Designing a minibinder for a VapC toxin family ribonuclease

A tryptophan set among acidic side chains is the most distinctive residue of this site on our target, a VapC toxin family PIN domain ribonuclease from the Bacteroidota/Chlorobiota group.

Target sequence: MEEPMRRGFDTGYFVKYATGELSELHRQALRDLAVEDRRGVANGLVIYELKKLGYRGVLDMEDAEWLAEIVGDACEVDRYLSDSFLDEAARLSHGNDLSMADAMMLATALRHDADELYTTDHDLLAYEGPIEVVLV

Starting minibinder, 78 residues: SSEEIIRKKERIAEDKERQVAVLKAGVAANEAELRKGVGEETRERLEKIIRETKGQILSLLFDIYELAFEIKRIRKAM

In silico complex, binder last:
């Protein structure tokens, strides 16, 4: 029996989910986990960023609130900032020239042994480690 | 017409919401049975049913959320 696929998702993924801009394949990447009673992986920053987009008017605030619910329903949301996590995020940021947010998303995916990280951010393509960065 | 499409999507979402409520009640009942203390075979069977039902609930929630986003996009275009 093959090991189940583990998938991380960042803020940009959920924005495209709401706007209908994901391909069928990428939309199904999250939904297929639910069929197996499995959840994606997300950093708590995703919820922060979605709400901030709502307050800024980039998203309708109602949409931002619904997306935050989807994240909580569909993902394990990692809210812990241990010293080892912060060290790993800092190393990833430095080594790959990533923003703090991108590095934290990636560190969370690594912490949860994710196989894939779904993102809209081209900067994450600099990462050459074990996680496949899937640009959506 | 756009109004007709919206009403159809709203009816579909309402039906799915009712299905979620029924499935959530079923999960709650099975979880209560587990809390009473059951034999190993019954525990495994109930845990399997709970897992499958939770997957069904989440799939329905995705359908509901997507319908809501679609309706909003249609209204914005009107």

Every structure and binding verdict here comes from a computed interface, not a measurement.

That tryptophan, target Trp66, lies between an acidic patch (target Asp60, Glu62 and Asp63) and a largely nonpolar surface (target Tyr17, Ala18, Leu30, Leu67, Ile70 and Ala74) edged by target Arg27 and Arg31. The binder lays its second helix across the site, with Lys72 at the acids, Phe62 and Phe69 on the nonpolar surface, and Glu66 at the arginines. Residues belong to the binder unless marked as the target's.

1. Does p.Leu46Ile+p.Gly55Asp+p.Ala68Leu make a better or a worse binder? Result: a worse one than the start, by prediction. Gly55 only grazes target Ala34, whereas Asp55 forms a salt bridge with target Arg39 but also sits against target Asp37. Leu68 rests on target Trp66 as alanine does, and position 46 has no lasting contact. Repulsion between the aspartates may be the cost, though the replacements are not tested separately.

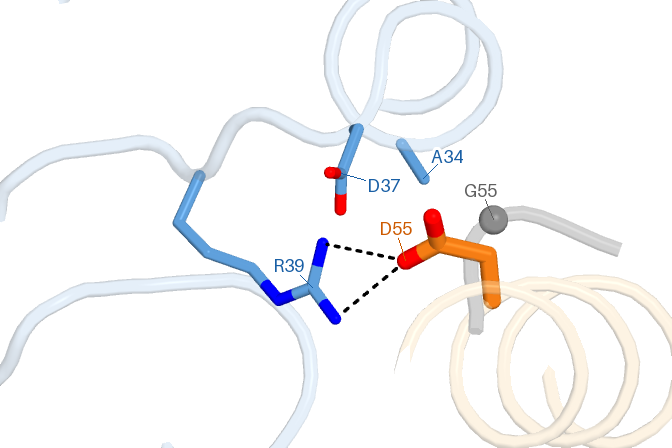
The p.Gly55Asp replacement near target Ala34, Asp37 and Arg39, with the old side chain gray, the new one orange and target residues blue. In every panel, a dashed line is a polar contact in that particular model; the discussion ignores those that don't recur across predictions.

2. Should we worry about what p.Leu61Met+p.Ala68Arg does to binding? Result: no, predicted binding stays about the same. Met61 gives up leucine's faint contact with target Asp73, and Arg68 takes alanine's place against target Trp66. Neither finds a new partner, which may be why little changes. We keep the starting design.

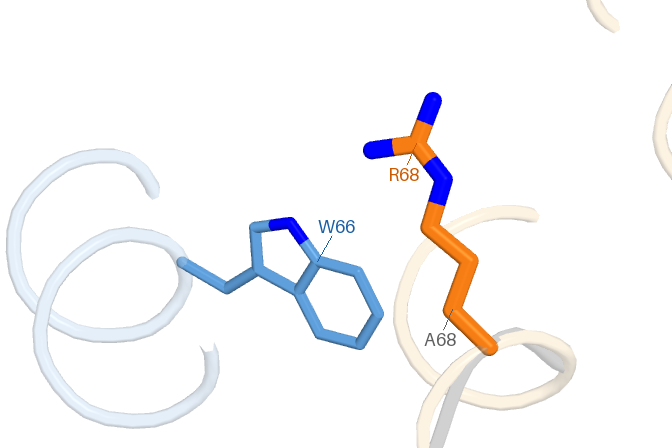
The p.Ala68Arg replacement beside target Trp66.

3. Does p.Phe62Ile+p.Glu66Ile disrupt association with the target? Result: yes, modelled association is severely disrupted. Phe62 lies against target Tyr17, Leu30, Arg31, Ile70 and Ala74, while Glu66 hydrogen-bonds to target Tyr17 and pairs with target Arg27 and Arg31. The variant cannot be placed reliably, so its contacts are unknown. Isoleucine offers neither a broad ring nor a charge, and either loss could matter.

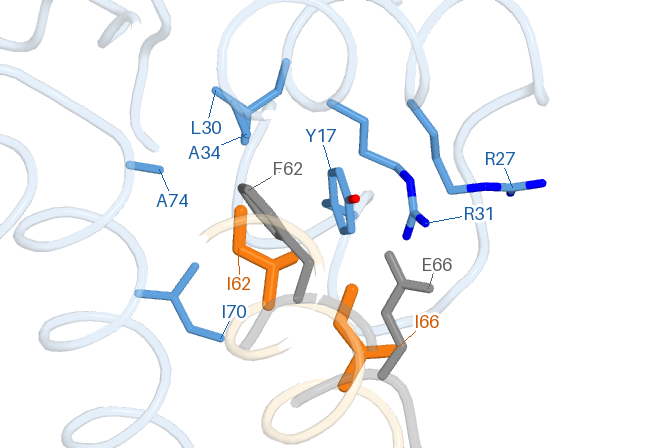
The p.Phe62Ile+p.Glu66Ile replacements with target Tyr17, Arg27, Leu30, Arg31 and Ile70.

4. Does p.Ile50Val+p.Ala68Lys represent an improvement in binding? Result: yes, a predicted improvement. Position 50 makes no sustained contact before or after. Lys68, like alanine, touches target Trp66, and its long, positively tipped chain may suit the aromatic ring. Yet the design with the similar Arg68 shows no gain, so the contacts do not fully explain this one. Both replacements are carried forward in the best design so far.

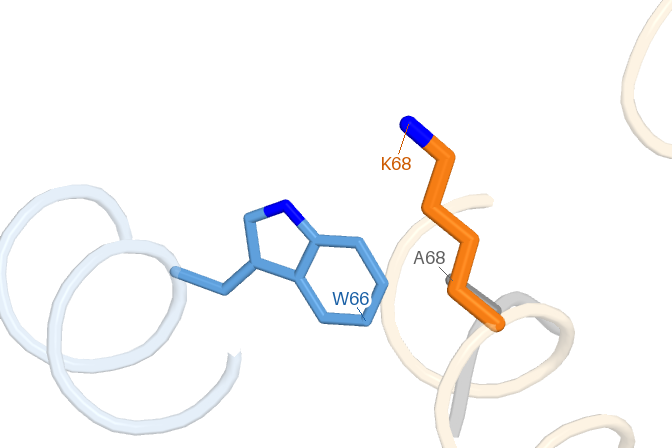
The p.Ala68Lys replacement beside target Trp66.

5. Does p.Ser59Asn+p.Lys72Phe leave affinity intact? Result: no, predicted affinity drops sharply. Lys72 forms salt bridges with target Asp60, Glu62 and Asp63, while Phe72 merely leans on the aspartates. The bridge from Arg51 to target Asp37 also goes. Asn59 hydrogen-bonds to target Arg31, which serine only brushes, but that apparently cannot offset a nonpolar ring among acids.

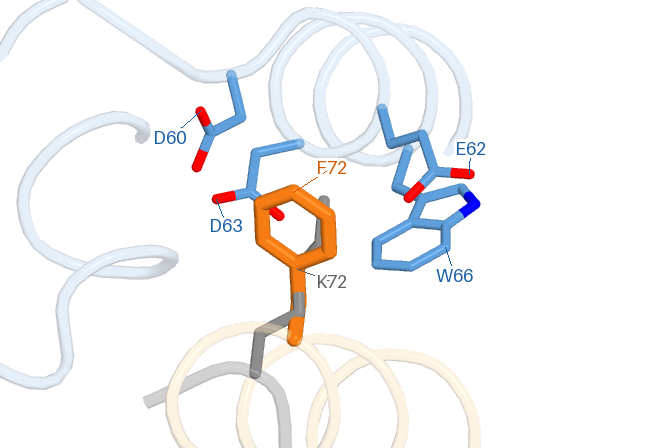
The p.Lys72Phe replacement with target Asp60, Glu62, Asp63 and Trp66.

6. How would you judge p.Phe62Gly+p.Lys68Arg+p.Arg73Lys, better or worse? Result: a far worse binder in the prediction. No trustworthy arrangement of the complex emerges. Glycine removes the ring that covers target Tyr17, Leu30, Arg31 and Ala74, and it tends to loosen helices. That seems the likeliest cause, although the side chains meeting target Trp66 (Lys68) and target Ala18 and Thr19 (Arg73) change too.

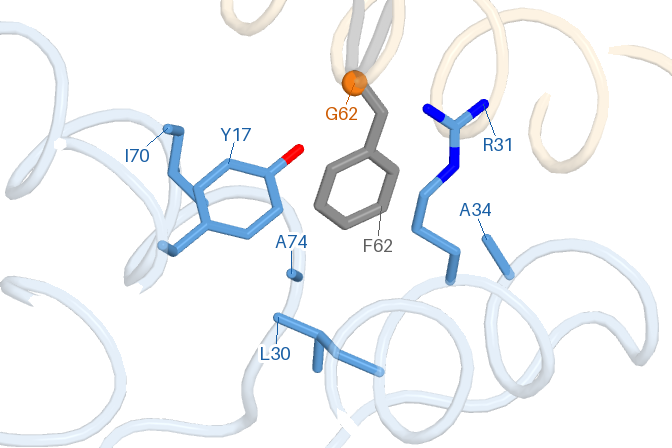
The p.Phe62Gly replacement, laid onto the earlier design's pose, with target Tyr17, Leu30, Arg31 and Ala74.

7. Is p.Phe62Ile+p.Tyr65Phe any cause for concern? Result: yes, binding is predicted to worsen. Ile62 still reaches target Leu30 and Arg31, but not target Tyr17 or Ala74. Tyr65 rests on target Trp66 and Ile70 and hydrogen-bonds to target Glu69 and Asp73. Lacking the hydroxyl, Phe65 loses those bonds and settles against target Tyr17, Ala18, Leu67 and Ile70. Arg51 also parts from target Asp37. The new nonpolar contacts seem not to repay these losses.

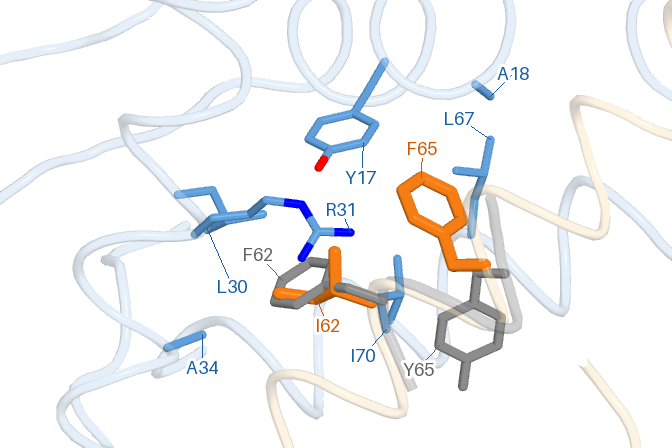
The p.Phe62Ile+p.Tyr65Phe replacements with target Tyr17, Ala18, Leu30, Arg31, Leu67 and Ile70.

8. Is association disturbed by p.Tyr65Ile+p.Phe69Leu? Result: yes, computed association suffers greatly. Phe69 spans target Tyr17, Ala18, Asp63, Trp66, Leu67 and Ile70, but Leu69 reaches only target Ala18 and Thr19. Ile65 touches target Tyr17 and Trp66 without tyrosine's hydrogen bonds. The binder shifts, and Glu66 loses hold of target Tyr17. Together, the two rings probably help seat the helix.

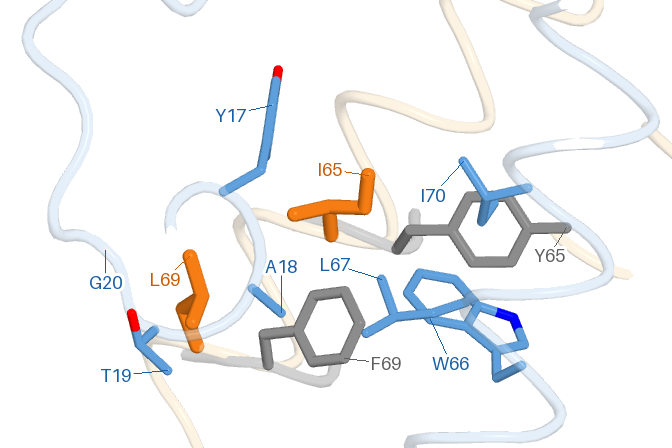
The p.Tyr65Ile+p.Phe69Leu replacements with target Tyr17, Ala18, Thr19, Trp66, Leu67 and Ile70.

9. Is p.Gly55Leu+p.Lys68Met an improvement on the best design so far? Result: no, a large predicted regression. Position 55 goes from skimming target Ala34 to pressing a leucine against target Asp37. Met68 stays on target Trp66 but lacks lysine's charge. Nonpolar bulk beside an acid may be unfavorable, though these modest contact changes do not account for so large a fall.

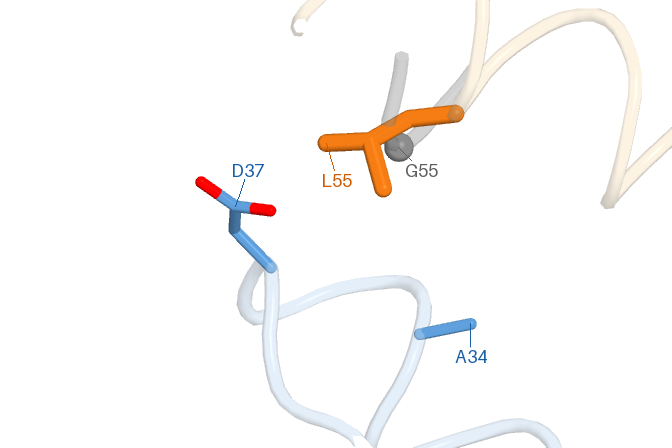
The p.Gly55Leu replacement near target Ala34 and Asp37.

10. Does affinity stay the same with p.Lys68Gln+p.Arg73Ala? Result: no, it is expected to fall steeply. Arg73 hydrogen-bonds to the backbone of target Ala18 and lies against target Thr19, and alanine does neither. Gln68 remains on target Trp66. Elsewhere, Tyr65 loses its bond to target Glu69, Phe69 its contact with target Leu67, and Lys72 its bridge to target Glu62. Arg73 may pin this end of the helix, though its effect is not isolated.

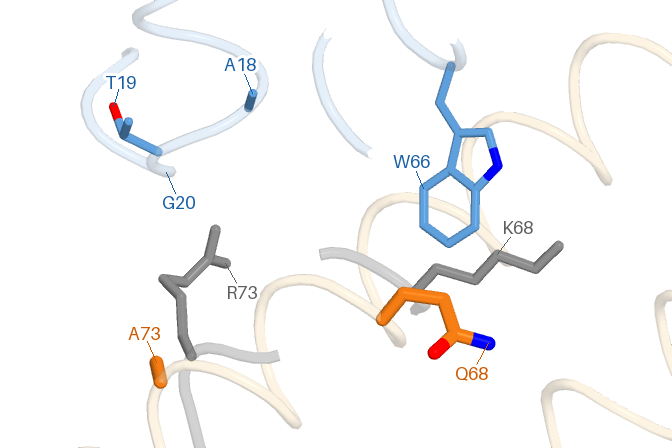
The p.Lys68Gln+p.Arg73Ala replacements with target Ala18, Thr19, Gly20 and Trp66.

11. Would you expect a better or a worse binder from p.Ser2Asp+p.Phe62Leu? Result: neither; predicted binding stays comparable. Position 2, on the first helix, does not engage the target. Leu62 keeps the contact with target Arg31 but gives up those with target Tyr17, Leu30 and Ala74. The contacts do not explain this tolerance, but a ring appears dispensable here. Neither replacement is carried forward.

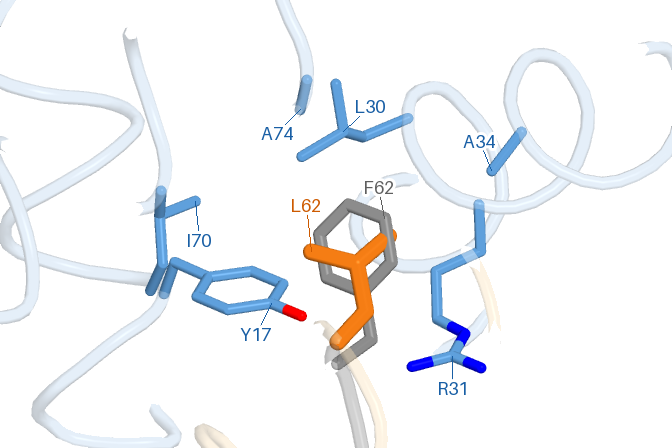
The p.Phe62Leu replacement with target Tyr17, Leu30, Arg31 and Ala74.

12. Need we worry about binding with p.Gly26Glu+p.Lys72Leu? Result: yes, it is predicted to be much worse. The variant's placement is too uncertain to read contacts from. Gly26 has no regular target partner, whereas Lys72 pairs with target Asp60, Glu62 and Asp63, which leucine cannot do. As with Phe72, a nonpolar side chain facing the acidic patch is the natural suspect.

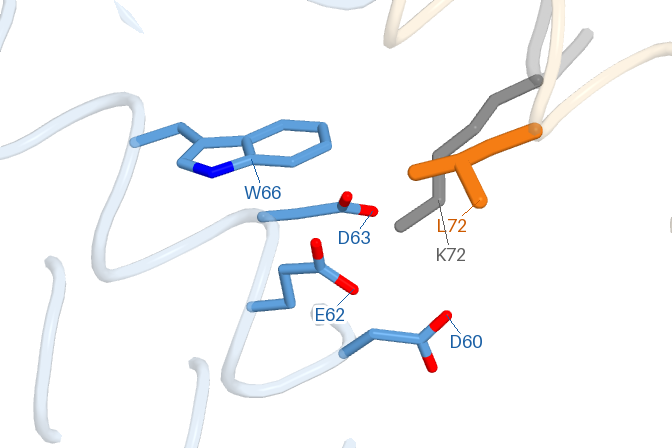
The p.Lys72Leu replacement with target Asp60, Glu62, Asp63 and Trp66.

13. Does p.Leu61Lys+p.Lys72Gln+p.Lys76Arg disrupt association? Result: no, modelled association is promoted. Gln72 trades lysine's salt bridges for hydrogen bonds to target Asp60 and Glu62, and touches target Trp66. Arg76 bridges to target Asp60 and Asp63, where Lys76 has no stable partner. Lys61 turns leucine's simple contact with target Asp73 into salt bridges with target Glu69 and Asp73. The gain plausibly comes from pairing target acids along more of the helix. All three replacements enter the best design so far.

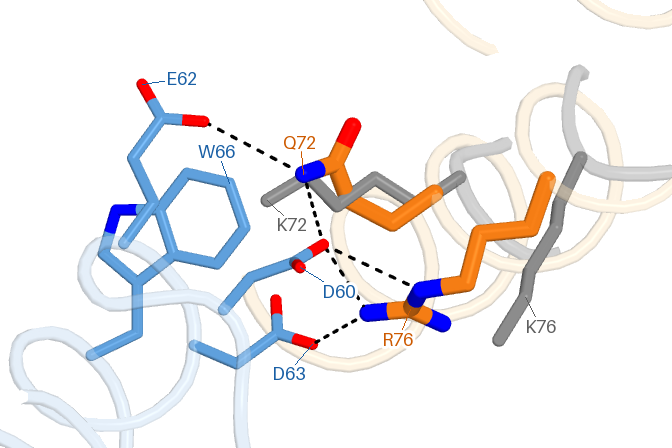
The p.Lys72Gln+p.Lys76Arg replacements with target Asp60, Glu62, Asp63 and Trp66.

14. Does p.Tyr65Phe+p.Glu66Phe+p.Arg76Leu improve binding? Result: no, the prediction is a major regression. Phe65 loses the hydrogen bonds to target Glu69 and Asp73 and lies against target Ala18, Asp63, Trp66 and Leu67. Position 66 leaves target Tyr17, Arg27 and Arg31 for target Thr19 and Gly20, and Leu76 lets go of the acidic patch. The whole binder moves, suggesting that these polar groups collectively hold it in register.

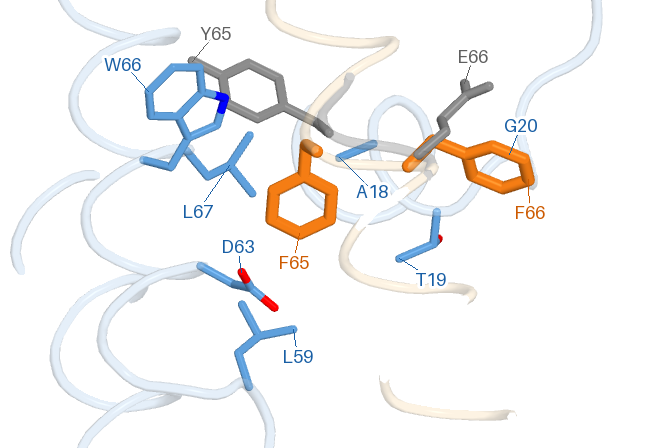
The p.Tyr65Phe+p.Glu66Phe replacements, with the old binder laid onto the new pose, near target Ala18, Thr19, Gly20, Asp63, Trp66 and Leu67.

15. Is affinity left intact by p.Asp63Ala+p.Glu66Asp? Result: no, computed affinity drops a long way. Ala63 loses the salt bridge from binder Asp63 to target Arg31. Asp66 keeps glutamate's hydrogen bond to target Tyr17 and its bridges to target Arg27 and Arg31, but no longer nestles against target Tyr17 and Arg27. The missing charge, the shorter reach or both may be responsible.

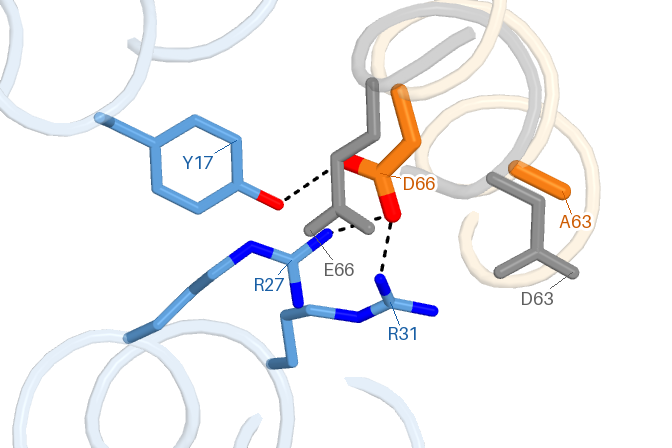
The p.Asp63Ala+p.Glu66Asp replacements with target Tyr17, Arg27 and Arg31.

16. Should p.Ser59Asn+p.Glu66Trp+p.Arg76Lys concern us? Result: yes, binding is predicted to worsen greatly. No dependable model of the complex results. Ser59 only skims target Arg31 and Ala34, and lysine retains the charge that Arg76 offers target Asp60 and Asp63. Suspicion therefore falls mainly on position 66, where a bulky neutral ring replaces the acid that engages target Tyr17, Arg27 and Arg31.

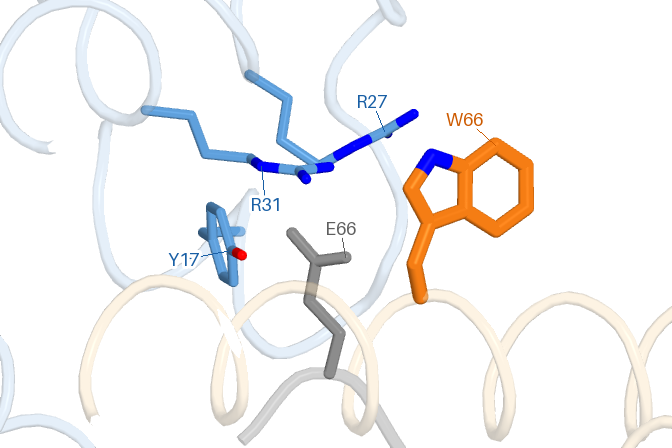
The p.Glu66Trp replacement with target Tyr17, Arg27 and Arg31.

17. Does p.Asp15Ala+p.Lys24Glu interfere with association? Result: no, association is predicted to strengthen. Both positions are on the first helix, and neither holds a target contact before or after. Arg51 even loses its close packing against target Asp37, so the contacts do not explain the gain. Alanine's preference for helices might steady the fold, but that is conjecture. Both replacements join the best design so far.

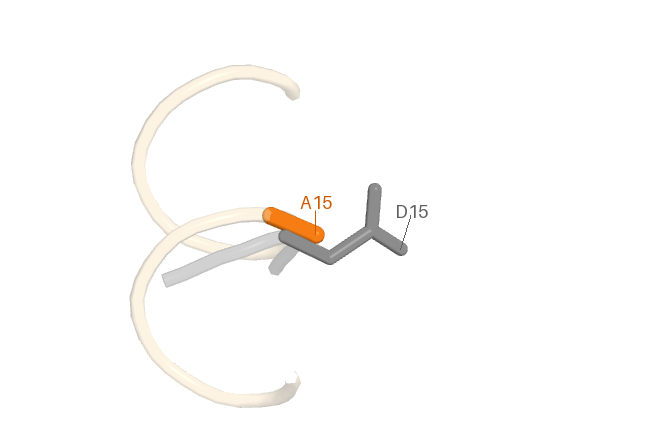
The p.Asp15Ala replacement, with no target residue near enough to draw.

18. Does p.Leu58Met+p.Phe62Tyr+p.Phe69Tyr represent a gain in binding? Result: no, a large computed regression. Met58 keeps leucine's contacts with target Ala34, Asp73 and Ala74, and Tyr62 keeps phenylalanine's with target Leu30, Arg31 and Ala74. Tyr69 gains hydrogen bonds to the backbone of target Asp63 and Leu67 but loses packing against target Tyr17, Leu67 and Ile70. A hydroxyl may fit poorly on this nonpolar surface, though the other replacements could contribute.

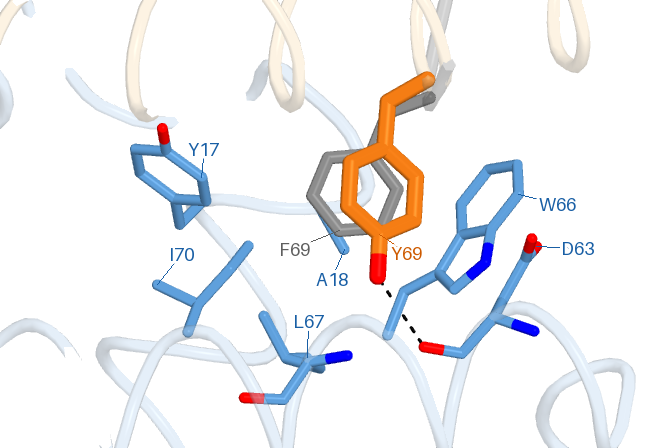
The p.Phe69Tyr replacement with target Tyr17, Ala18, Asp63, Trp66, Leu67 and Ile70.

19. Does p.Leu58Tyr+p.Phe62Val+p.Glu66Phe leave affinity unchanged? Result: no, predicted affinity falls heavily. The binder cannot be positioned with any certainty, so we reason from the old contacts. Tyrosine may crowd leucine's place on target Ala34, Asp73 and Ala74. Valine offers less surface to target Leu30 and Arg31, and Phe66 cannot form salt bridges with target Arg27 and Arg31.

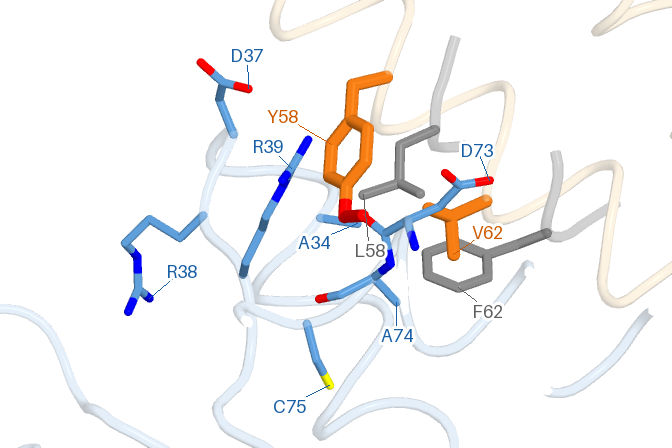
The p.Leu58Tyr+p.Phe62Val replacements with target Ala34, Asp37, Asp73 and Ala74.

The best design overall is design 17, which carries p.Asp15Ala+p.Lys24Glu+p.Ile50Val+p.Leu61Lys+p.Ala68Lys+p.Lys72Gln+p.Lys76Arg. It is predicted to bind far better than the start, and its interface is modelled with confidence.

Final sequence: SSEEIIRKKERIAEAKERQVAVLEAGVAANEAELRKGVGEETRERLEKIVRETKGQILSLKFDIYELKFEIQRIRRAM

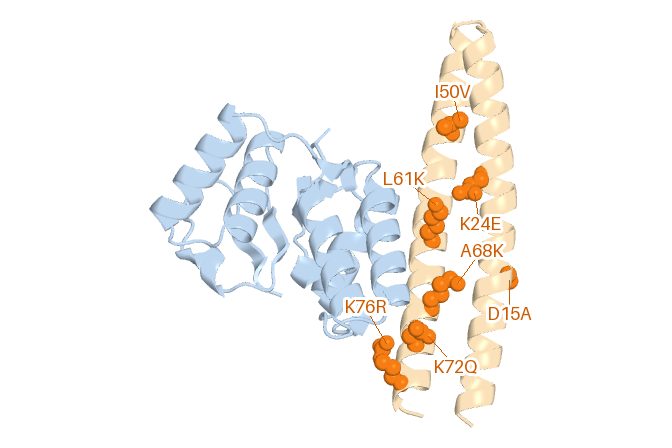
The whole final complex, with the target pale blue, the binder pale orange and side chains that differ from the start as orange spheres.

What, then, does this target want? The predictions favor a helix with a nonpolar center: Leu58 on target Ala34 and Ala74, Phe62 on target Leu30 and Arg31, and Phe69 among target Tyr17, Trp66, Leu67 and Ile70. Leucine is tolerated at 62. Tyr65 adds both a ring for packing and a hydroxyl for target Glu69 and Asp73.

Around that center, they favor complementary charges and hydrogen bonds. Binder Asp63 and Glu66 face the target's arginines, Arg51 pairs with target Asp37, and Lys61 with target Asp73. The acidic patch is best served by a polar residue at 72 together with Arg76, while Lys68 lies on target Trp66 and Arg73 reaches the backbone of target Ala18.

Because the replacements come in groups, advice on any single position remains an inference. With that caution, the predictions argue against nonpolar residues at 66 or 72, aspartate or leucine in place of Gly55, glycine or beta-branched residues at 62, leucine or tyrosine at 69, and stripping the polar groups from binder positions 63, 65, 73 or 76.